# A helical minibinder against a DUF4174 domain protein

The starting design was a 91-residue minibinder that laid its second and third helices against a DUF4174 domain-containing protein from Gammaproteobacteria.

Target sequence: MRSLLLLLCVIFNPIVCDAYPSYSNHWAHRSVIYFAPSNDEHVKQFLLETMINDCELSERDIVTLVITADGFANPSWVKEEFNLLNMFKIYGVPPSRHTAVLIGKDGTEKLRWGKTTDWKAIMRMIDLSPTREAESFKNSSPCTA

Starting binder sequence: MEEAVERFREAVKNAKTAEDFERAARLFVDAIKEYIREGGDDIDLLYEYAMYFFEFKEEIRRNPNNPEKLKEMLIKLPQLLNFLVIELKSR

Here is the predicted structure of the unmutated complex.
């Protein structure tokens, strides 16, 4: 924002300051960022499976992003707020690889995996975390019939 | 699937709050699940619907106090879901 603050970010952790302006607002959400070289069949599968599990993911405050090395992003606002290739650098993801990263509400990386997303396993891991234990006290879920 | 689409249409028609729009999003997903359960396999179309779905979910999160915009984003989706119903019946 101000040039003095930008200078301090550049001196200490310039790339980290740019990585999280929209995610870190309020720390209200967990994030999954799915990196890929292009908008290919693995990205399509990720988006479909993520949509299918949306209710359960929303119960856990999980927001998902897709970022590709060739310039695709979903949701579309991601391209407006982030330099996509810089995001690959920040998370240490080679542009030629499919890599997904789970980031907790505290802004730290909790898990990373490859092409295939096992949402059931990921949600189980989140449910056992200290942050989730502080959130969860209800037995009923609107996601189960 | 036809009932799932109708439940979605009614939810959009009656939606006023962010919670109402979240419920509508869940009903949209329910309709997609019924399409898949009944043997639907048009992955390219489902991908297009998924992309729109995530734009809508993000709009709820970022602008929850603009129900007119949220309804505008949803107004064509019952028709698109009806296209999936027609596609299933043509099999």
């Amino acid at each position: 924002m101000r040039s003095l603050l930008l200078l301090l970010c550049v001196i200490f952790n310039p790339i980290v300051c740019d990585a999280y302006p929209s995610y870190s607002n309020h720390w209200a959400h967990r994030s999954v960022i799915y990196f890929a070289p292009s908008n290919d069949e693995h990205v399509k599968q990720f988006l479909l499976e993520t949509m299918i599990n949306d209710c359960e993911l929303s119960e856990r405050d999980i927001v998902t992003l897709v970022i590709t090395a060739d310039g695709f992003a979903n949701p579309s606002w991601v391209k407006e707020e982030f330099n996509l290739l810089n995001m690959f650098k920040i998370y240490g993801v080679p542009p030629s690889r499919h890599t997904a990263v789970l980031i907790g509400k505290d802004g730290t990386e909790k898990l990373r995996w490859g092409k295939t997303t096992d949402w059931k396993a990921i949600m189980r891991m989140i449910d056992l975390s200290p942050t989730r234990e502080a959130e969860s006290f209800k037995n009923s879920s609107p996601c189960t019939a | 699937m036809e009932e799932a689409v109708e439940r979605f249409r009614e939810a959009v028609k009656n939606a006023k709050t962010a919670e109402d729009f979240e419920r509508a999003a869940r009903l949209f997903v329910d309709a997609i699940k019924e399409y898949i359960r009944e043997g639907g396999d048009d992955i390219d179309l489902l991908y297009e619907y998924a992309m729109y779905f995530f734009e809508f979910k993000e709009e709820i999160r970022r602008n929850p106090n603009n129900p007119e915009k949220l309804k505008e984003m949803l107004i064509k989706l019952p028709q698109l879901l009806n296209f999936l119903v027609i596609e299933l019946k043509s099999r």

The binder's Val29, Ile32, Ala50, Phe53 and Phe54 gathered around Met51 on a target helix that also presented Leu47, Leu48 and Ile52. At the edges, binder Tyr47 hydrogen-bonded to target Asn39, binder Lys57 formed a salt bridge with target Asp54, and binder Glu58 hydrogen-bonded to target Trp77.

Nothing here was measured: every structure and outcome is a computed prediction. Each design was made by substitutions in the incumbent, the best binder up to that point, and compared with it.

## Around the target's central helix

Changing arginine 26 to valine in helix 2 left the modelled interface about level. The arginine had rested against target Cys55, which the shorter valine only grazed. That contact seemed to matter little, and the starting design remained the incumbent.

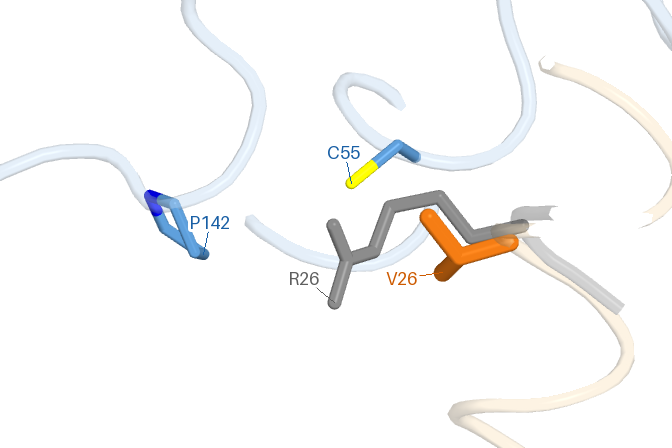
Arginine 26 to valine near target Cys55 and Pro142, with the old side chain gray, the new one orange and target residues blue. These views use one predicted model apiece and draw its polar contacts as dashes; the discussion ignores those that don't recur across predictions.

Phenylalanine 54 to leucine, in helix 3, was predicted to improve binding. The ring had touched target Leu47, Thr50 and Met51. Leucine kept Leu47 and Thr50, while the binder's own Met51 gained contact with Leu47. A smaller hydrophobic side chain may have let the helices settle together more comfortably. This design became the incumbent.

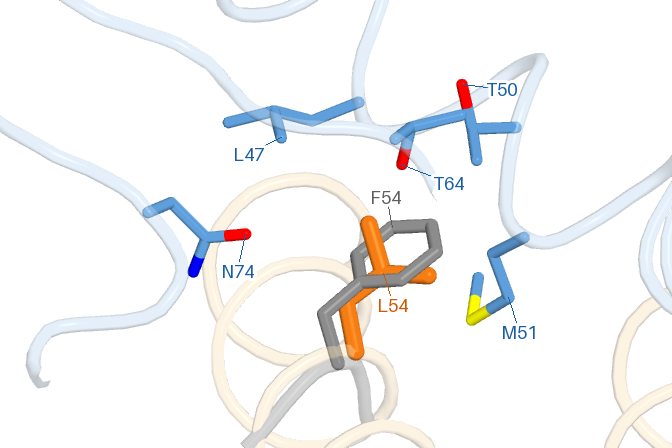
Phenylalanine 54 to leucine among target Leu47, Thr50 and Met51.

Leucine 54 back to phenylalanine, together with arginine 62 to lysine, scored about the same as the incumbent. The ring regained target Met51, while Lys62 lost the arginine's contact with target Trp77 and its salt bridge to Glu81. These contacts did not explain the tie, which suggested that leucine's advantage depended on context. Leu54 and Arg62 stayed.

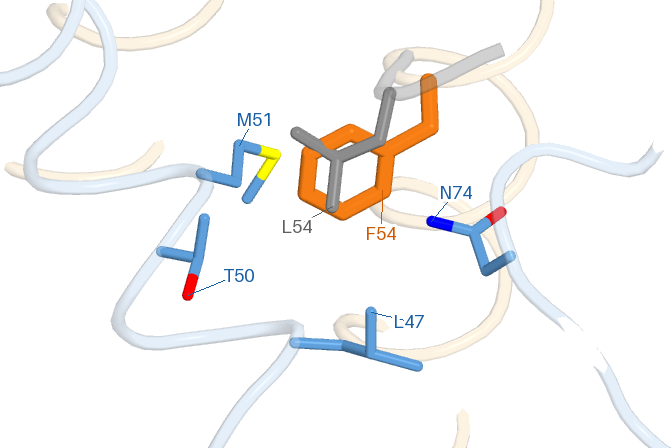
Leucine 54 to phenylalanine beside target Leu47, Thr50 and Met51.

With tyrosine 49 to glutamine in helix 3, predicted binding hardly moved. Glutamine lay against target Met51, which the tyrosine had only skimmed. The fuller contact brought no evident benefit, and Tyr49 was kept.

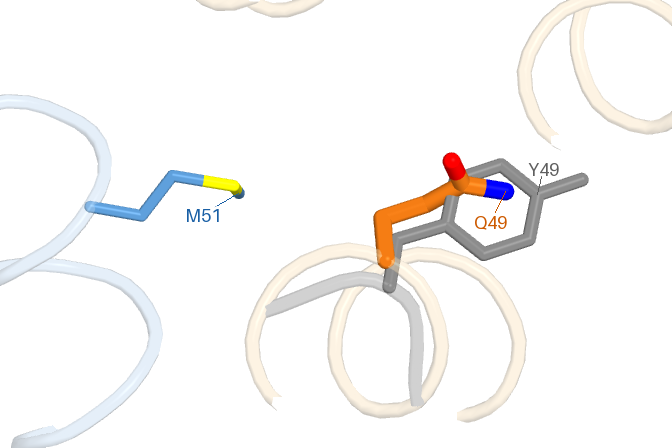
Tyrosine 49 to glutamine next to target Met51.

When alanine 50 to valine was paired with phenylalanine 53 to histidine, the modelled interface deteriorated. Valine added target Leu48 to alanine's partners, Leu47 and Met51, and histidine still touched target Met51 and Asp54. However, binder Met51 lost target Leu47 and Phe72. Valine may have crowded the helices, or the more polar histidine may have covered the target methionine less well. Neither was kept.

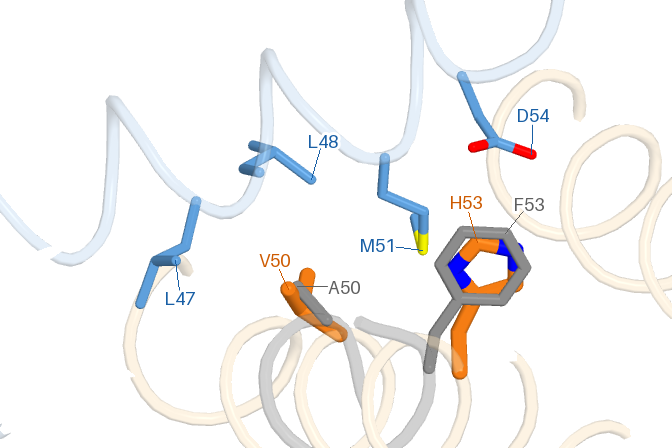
Alanine 50 to valine and phenylalanine 53 to histidine against target Leu47, Leu48, Met51 and Asp54.

Arginine 26 to leucine plus glutamate 55 to tyrosine made no clear difference to expected affinity. Leucine preserved the contact with target Cys55. Tyrosine found no stable partner, giving up the glutamate's contact with target Pro75 and its hydrogen bonds to Ser76. Those exposed bonds may have been worth little, since water can replace them. The incumbent stood.

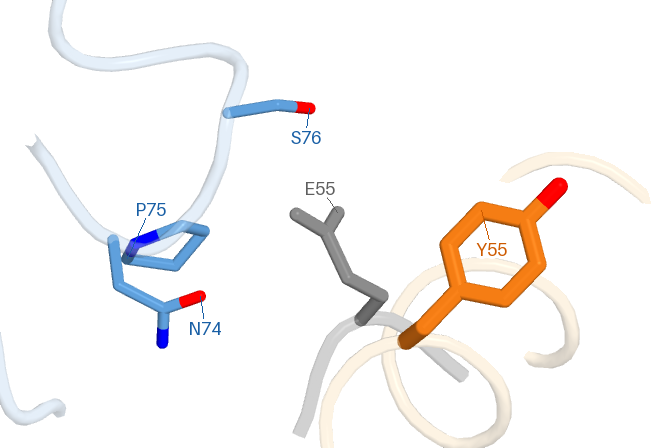
Glutamate 55 to tyrosine near target Asn74, Pro75 and Ser76.

Valine 29 to aspartate, in helix 2, was expected to reduce affinity sharply. Valine had nestled against target Met51 and Ile52. Aspartate lost both and sat near the like charge of target Asp54. Trading hydrophobic packing for repulsion probably explained the drop, which a new hydrogen bond from binder Lys33 to the target's Ile52 backbone did not offset. Val29 stayed.

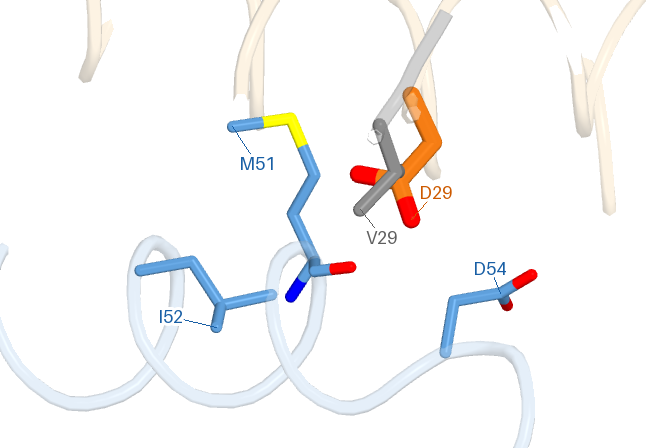
Valine 29 to aspartate beside target Met51, Ile52 and Asp54.

A design combining leucine 46 to arginine with leucine 54 to isoleucine scored level with the incumbent and did not replace it. Arginine, whose chain is partly hydrocarbon, maintained the contact with target Leu48. Isoleucine held target Leu47 and Thr50 and also reached Pro75, consistent with position 54 accepting another hydrophobic residue of the same size.

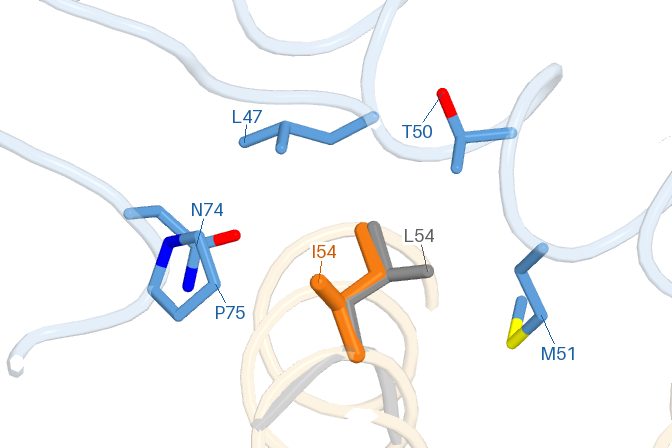
Leucine 54 to isoleucine among target Leu47, Thr50 and Pro75.

Isoleucine 36 to histidine, in helix 2, left predicted binding essentially unchanged. In the incumbent, the isoleucine only brushed target Ile52, and histidine made no lasting contact. There was apparently little to lose at this margin, and the substitution was not adopted.

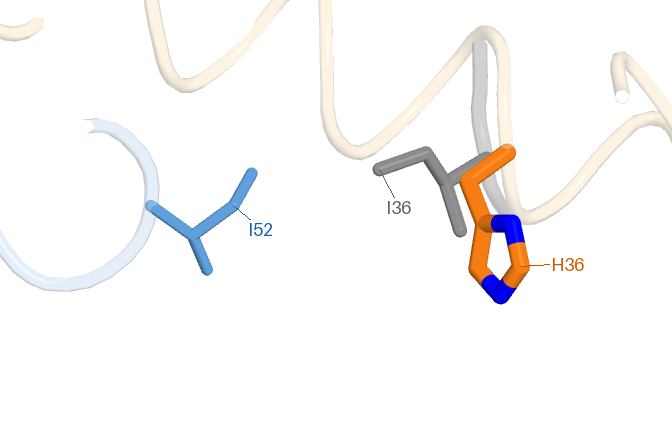
Isoleucine 36 to histidine near target Ile52.

## Along the face of helix 3

Alanine 50 to threonine, made with arginine 61 to lysine, was expected to enhance affinity. Like alanine, threonine touched target Leu47 and Met51. Lysine gave up the arginine's hydrogen bond and packing with target His29 and kept only a glancing contact with Val63.

Elsewhere, binder Phe28 came against target Met51, while binder Met51 lost target Leu47 and Phe72, and binder Leu54 lost target Thr50. Threonine's extra bulk might have filled the space better, but the contacts gave no clear explanation and neither substitution was tested alone. Both were carried forward in the new incumbent.

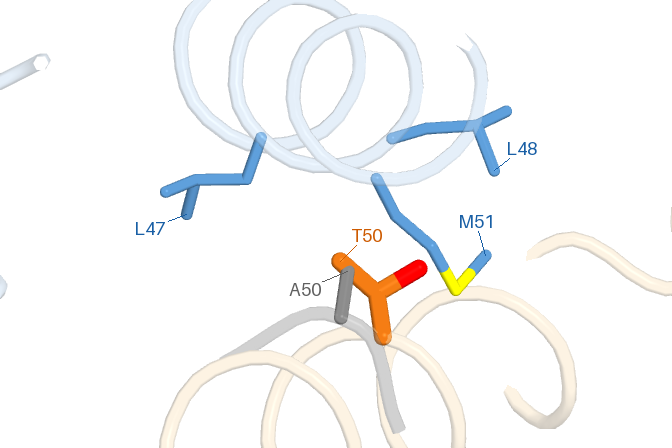
Alanine 50 to threonine facing target Leu47, Leu48 and Met51.

The modelled interface deteriorated badly with phenylalanine 53 to tyrosine and leucine 54 to glutamate. Tyrosine retained target Met51 and Asp54 and added a hydrogen bond to the latter. Glutamate lost leucine's hold on target Leu47 and only grazed Asn74. A charge at a hydrophobic site seemed the likelier cause, though the tyrosine could have contributed. Both were discarded.

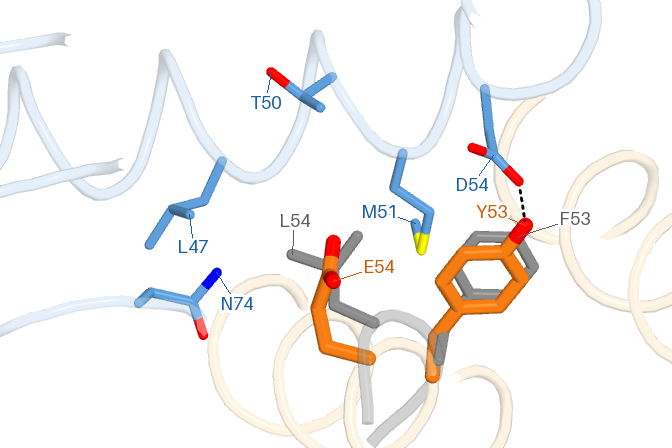
Phenylalanine 53 to tyrosine and leucine 54 to glutamate near target Leu47, Met51, Asp54 and Asn74.

Tyrosine 47 to glutamate with leucine 54 to valine scored far below the incumbent. Glu47 kept the hydrogen bond to target Asn39 and the contact with Lys44, even forming a salt bridge with that lysine. Val54 touched target Pro75 instead of Leu47. The new ion pair may have been poor compensation for losing an aromatic ring and shortening a central side chain. Neither was retained.

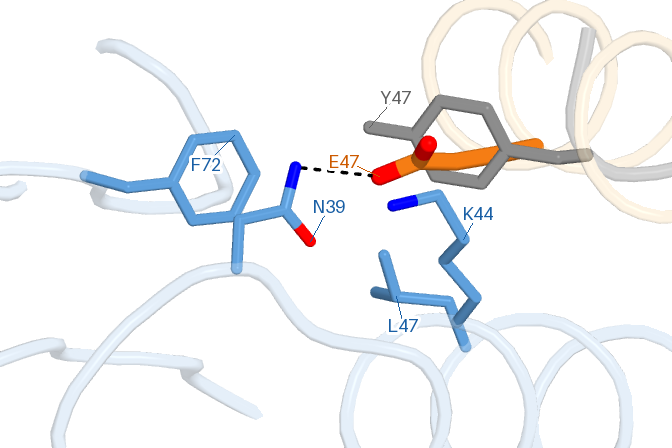
Tyrosine 47 to glutamate beside target Asn39, Lys44, Leu47 and Phe72.

Tyrosine 47 to alanine and glutamate 58 to alanine were together predicted to impair binding. Ala47 still touched target Lys44 and Ala58 still touched Pro75, but the hydrogen bonds to target Asn39 and Trp77 disappeared. Either loss, or the smaller contact surface, could have been responsible. The incumbent was unchanged.

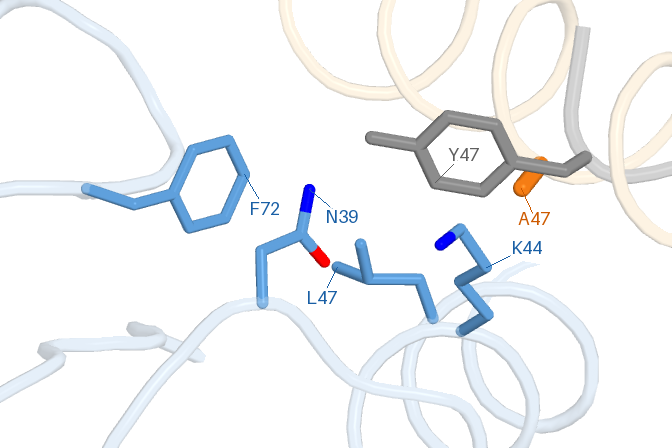
Tyrosine 47 to alanine near target Asn39, Lys44, Leu47 and Phe72.

Methionine 51 to threonine, combined with lysine 61 to phenylalanine, was expected to reduce affinity greatly. The binder's methionine had lightly touched target Leu47, Phe72 and Asn74, whereas threonine had no consistent partner. Phe61 lay against target His29 in place of lysine's faint contact with Val63. Such modest changes did not account for so large a drop, and the pair was rejected.

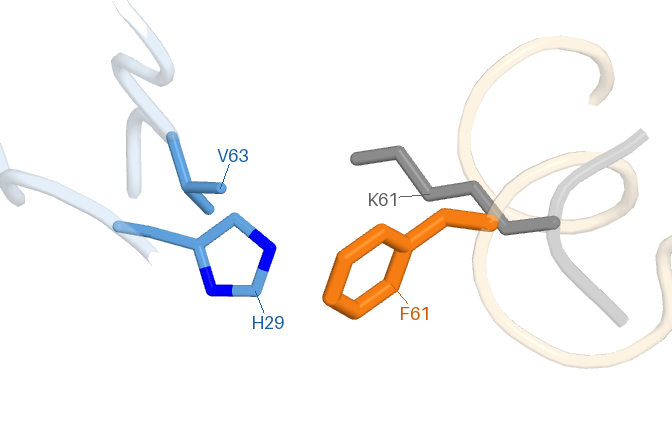
Lysine 61 to phenylalanine near target His29 and Val63.

## Target Met51 and the Trp77 edge

Threonine 50 to asparagine with phenylalanine 53 to alanine scored far below the incumbent. The binder could no longer be placed reliably on the target, so no new contacts could be read. Both original side chains had covered target Met51, with threonine also touching Leu47 and phenylalanine Asp54. Removing the ring while making its neighbor more polar plausibly undermined the hydrophobic center. Thr50 and Phe53 stayed.

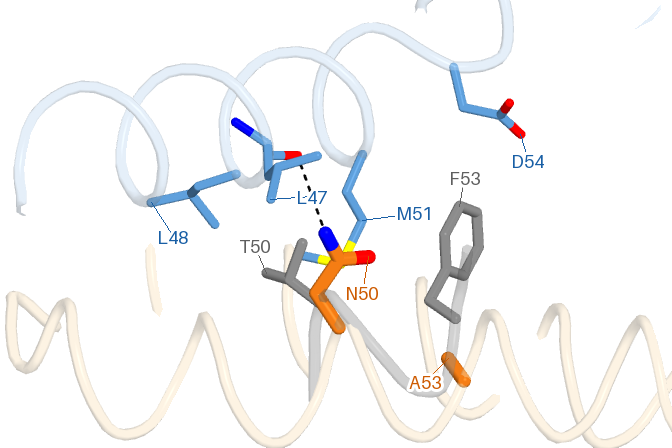
Threonine 50 to asparagine and phenylalanine 53 to alanine, with target Leu47, Leu48, Met51 and Asp54.

Predicted binding was impaired by phenylalanine 28 to asparagine in helix 2. The ring had leaned on target Met51, and the small, polar asparagine made no stable target contact. Binder Tyr49 gained contact with that methionine, but apparently could not make up the loss. Phe28, which may also have braced the binder's own helices, was kept.

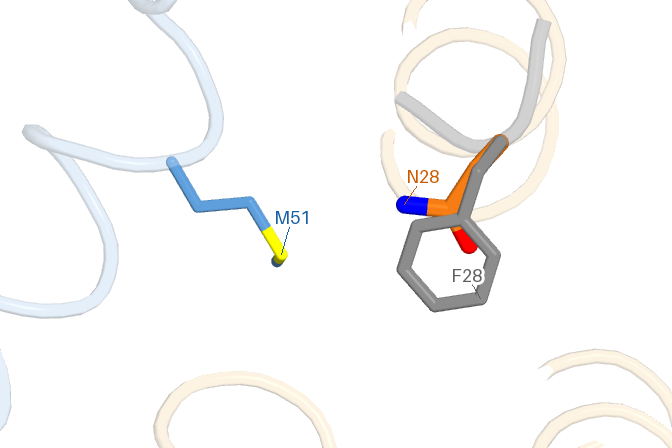
Phenylalanine 28 to asparagine beside target Met51.

Glutamate 58 to lysine, in helix 3, scored below the incumbent and was set aside. Glutamate had rested on target Pro75 and accepted a hydrogen bond from Trp77. Lysine held neither, and binder Leu54 also lost target Leu47. A lysine side chain cannot accept a bond from tryptophan's ring NH, which probably contributed and fitted the earlier result with alanine here.

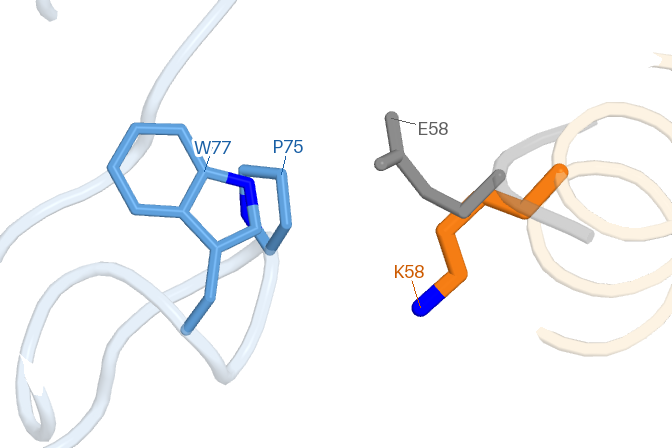
Glutamate 58 to lysine near target Pro75 and Trp77.

## The assembled interface

The best design overall carried phenylalanine 54 to leucine, alanine 50 to threonine and arginine 61 to lysine. It scored far above the starting design, with a confidently predicted interface.

Final binder sequence: MEEAVERFREAVKNAKTAEDFERAARLFVDAIKEYIREGGDDIDLLYEYTMYFLEFKEEIKRNPNNPEKLKEMLIKLPQLLNFLVIELKSR

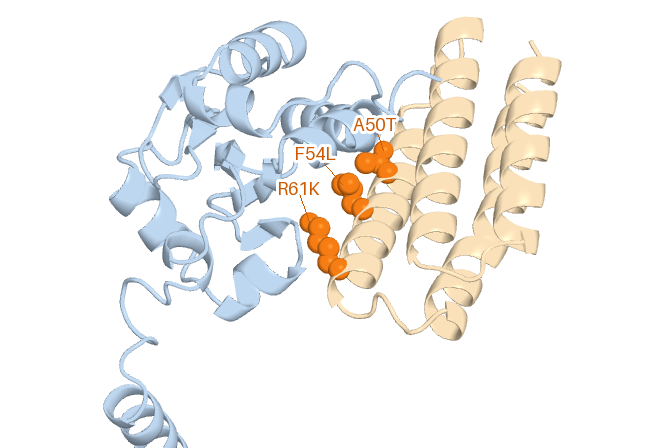
The whole final complex, with the target pale blue, the binder pale orange and the side chains that differ from the start as orange spheres.

The predictions favored, above all, a largely hydrophobic cradle for target Met51 and its neighbors Leu47 and Ile52. Binder Phe28, Val29, Ile32, Thr50, Phe53 and Leu54 supplied it. Positions 28 and 29 had the most direct support for staying nonpolar, and position 54 suited a medium-sized hydrophobic residue such as leucine. Threonine at 50 and phenylalanine at 53 were favored, although both positions were only ever changed alongside another.

At the edges, the predictions favored a hydrogen-bond acceptor such as Glu58 for target Trp77 and, less certainly, Tyr47 beside target Asn39 and Lys44. Binder Lys57 still paired with target Asp54 but was never varied. Binder positions 26, 36 and 49 tolerated the changes tried, as did 46, 55 and 62 in combinations.

The modelled results argued against an acidic residue at binder position 29 and probably 54, small polar residues in place of Phe28, and lysine at 58. They also discouraged sacrificing hydrophobic packing for an extra hydrogen bond or salt bridge, since designs that made that trade were predicted to bind much more weakly.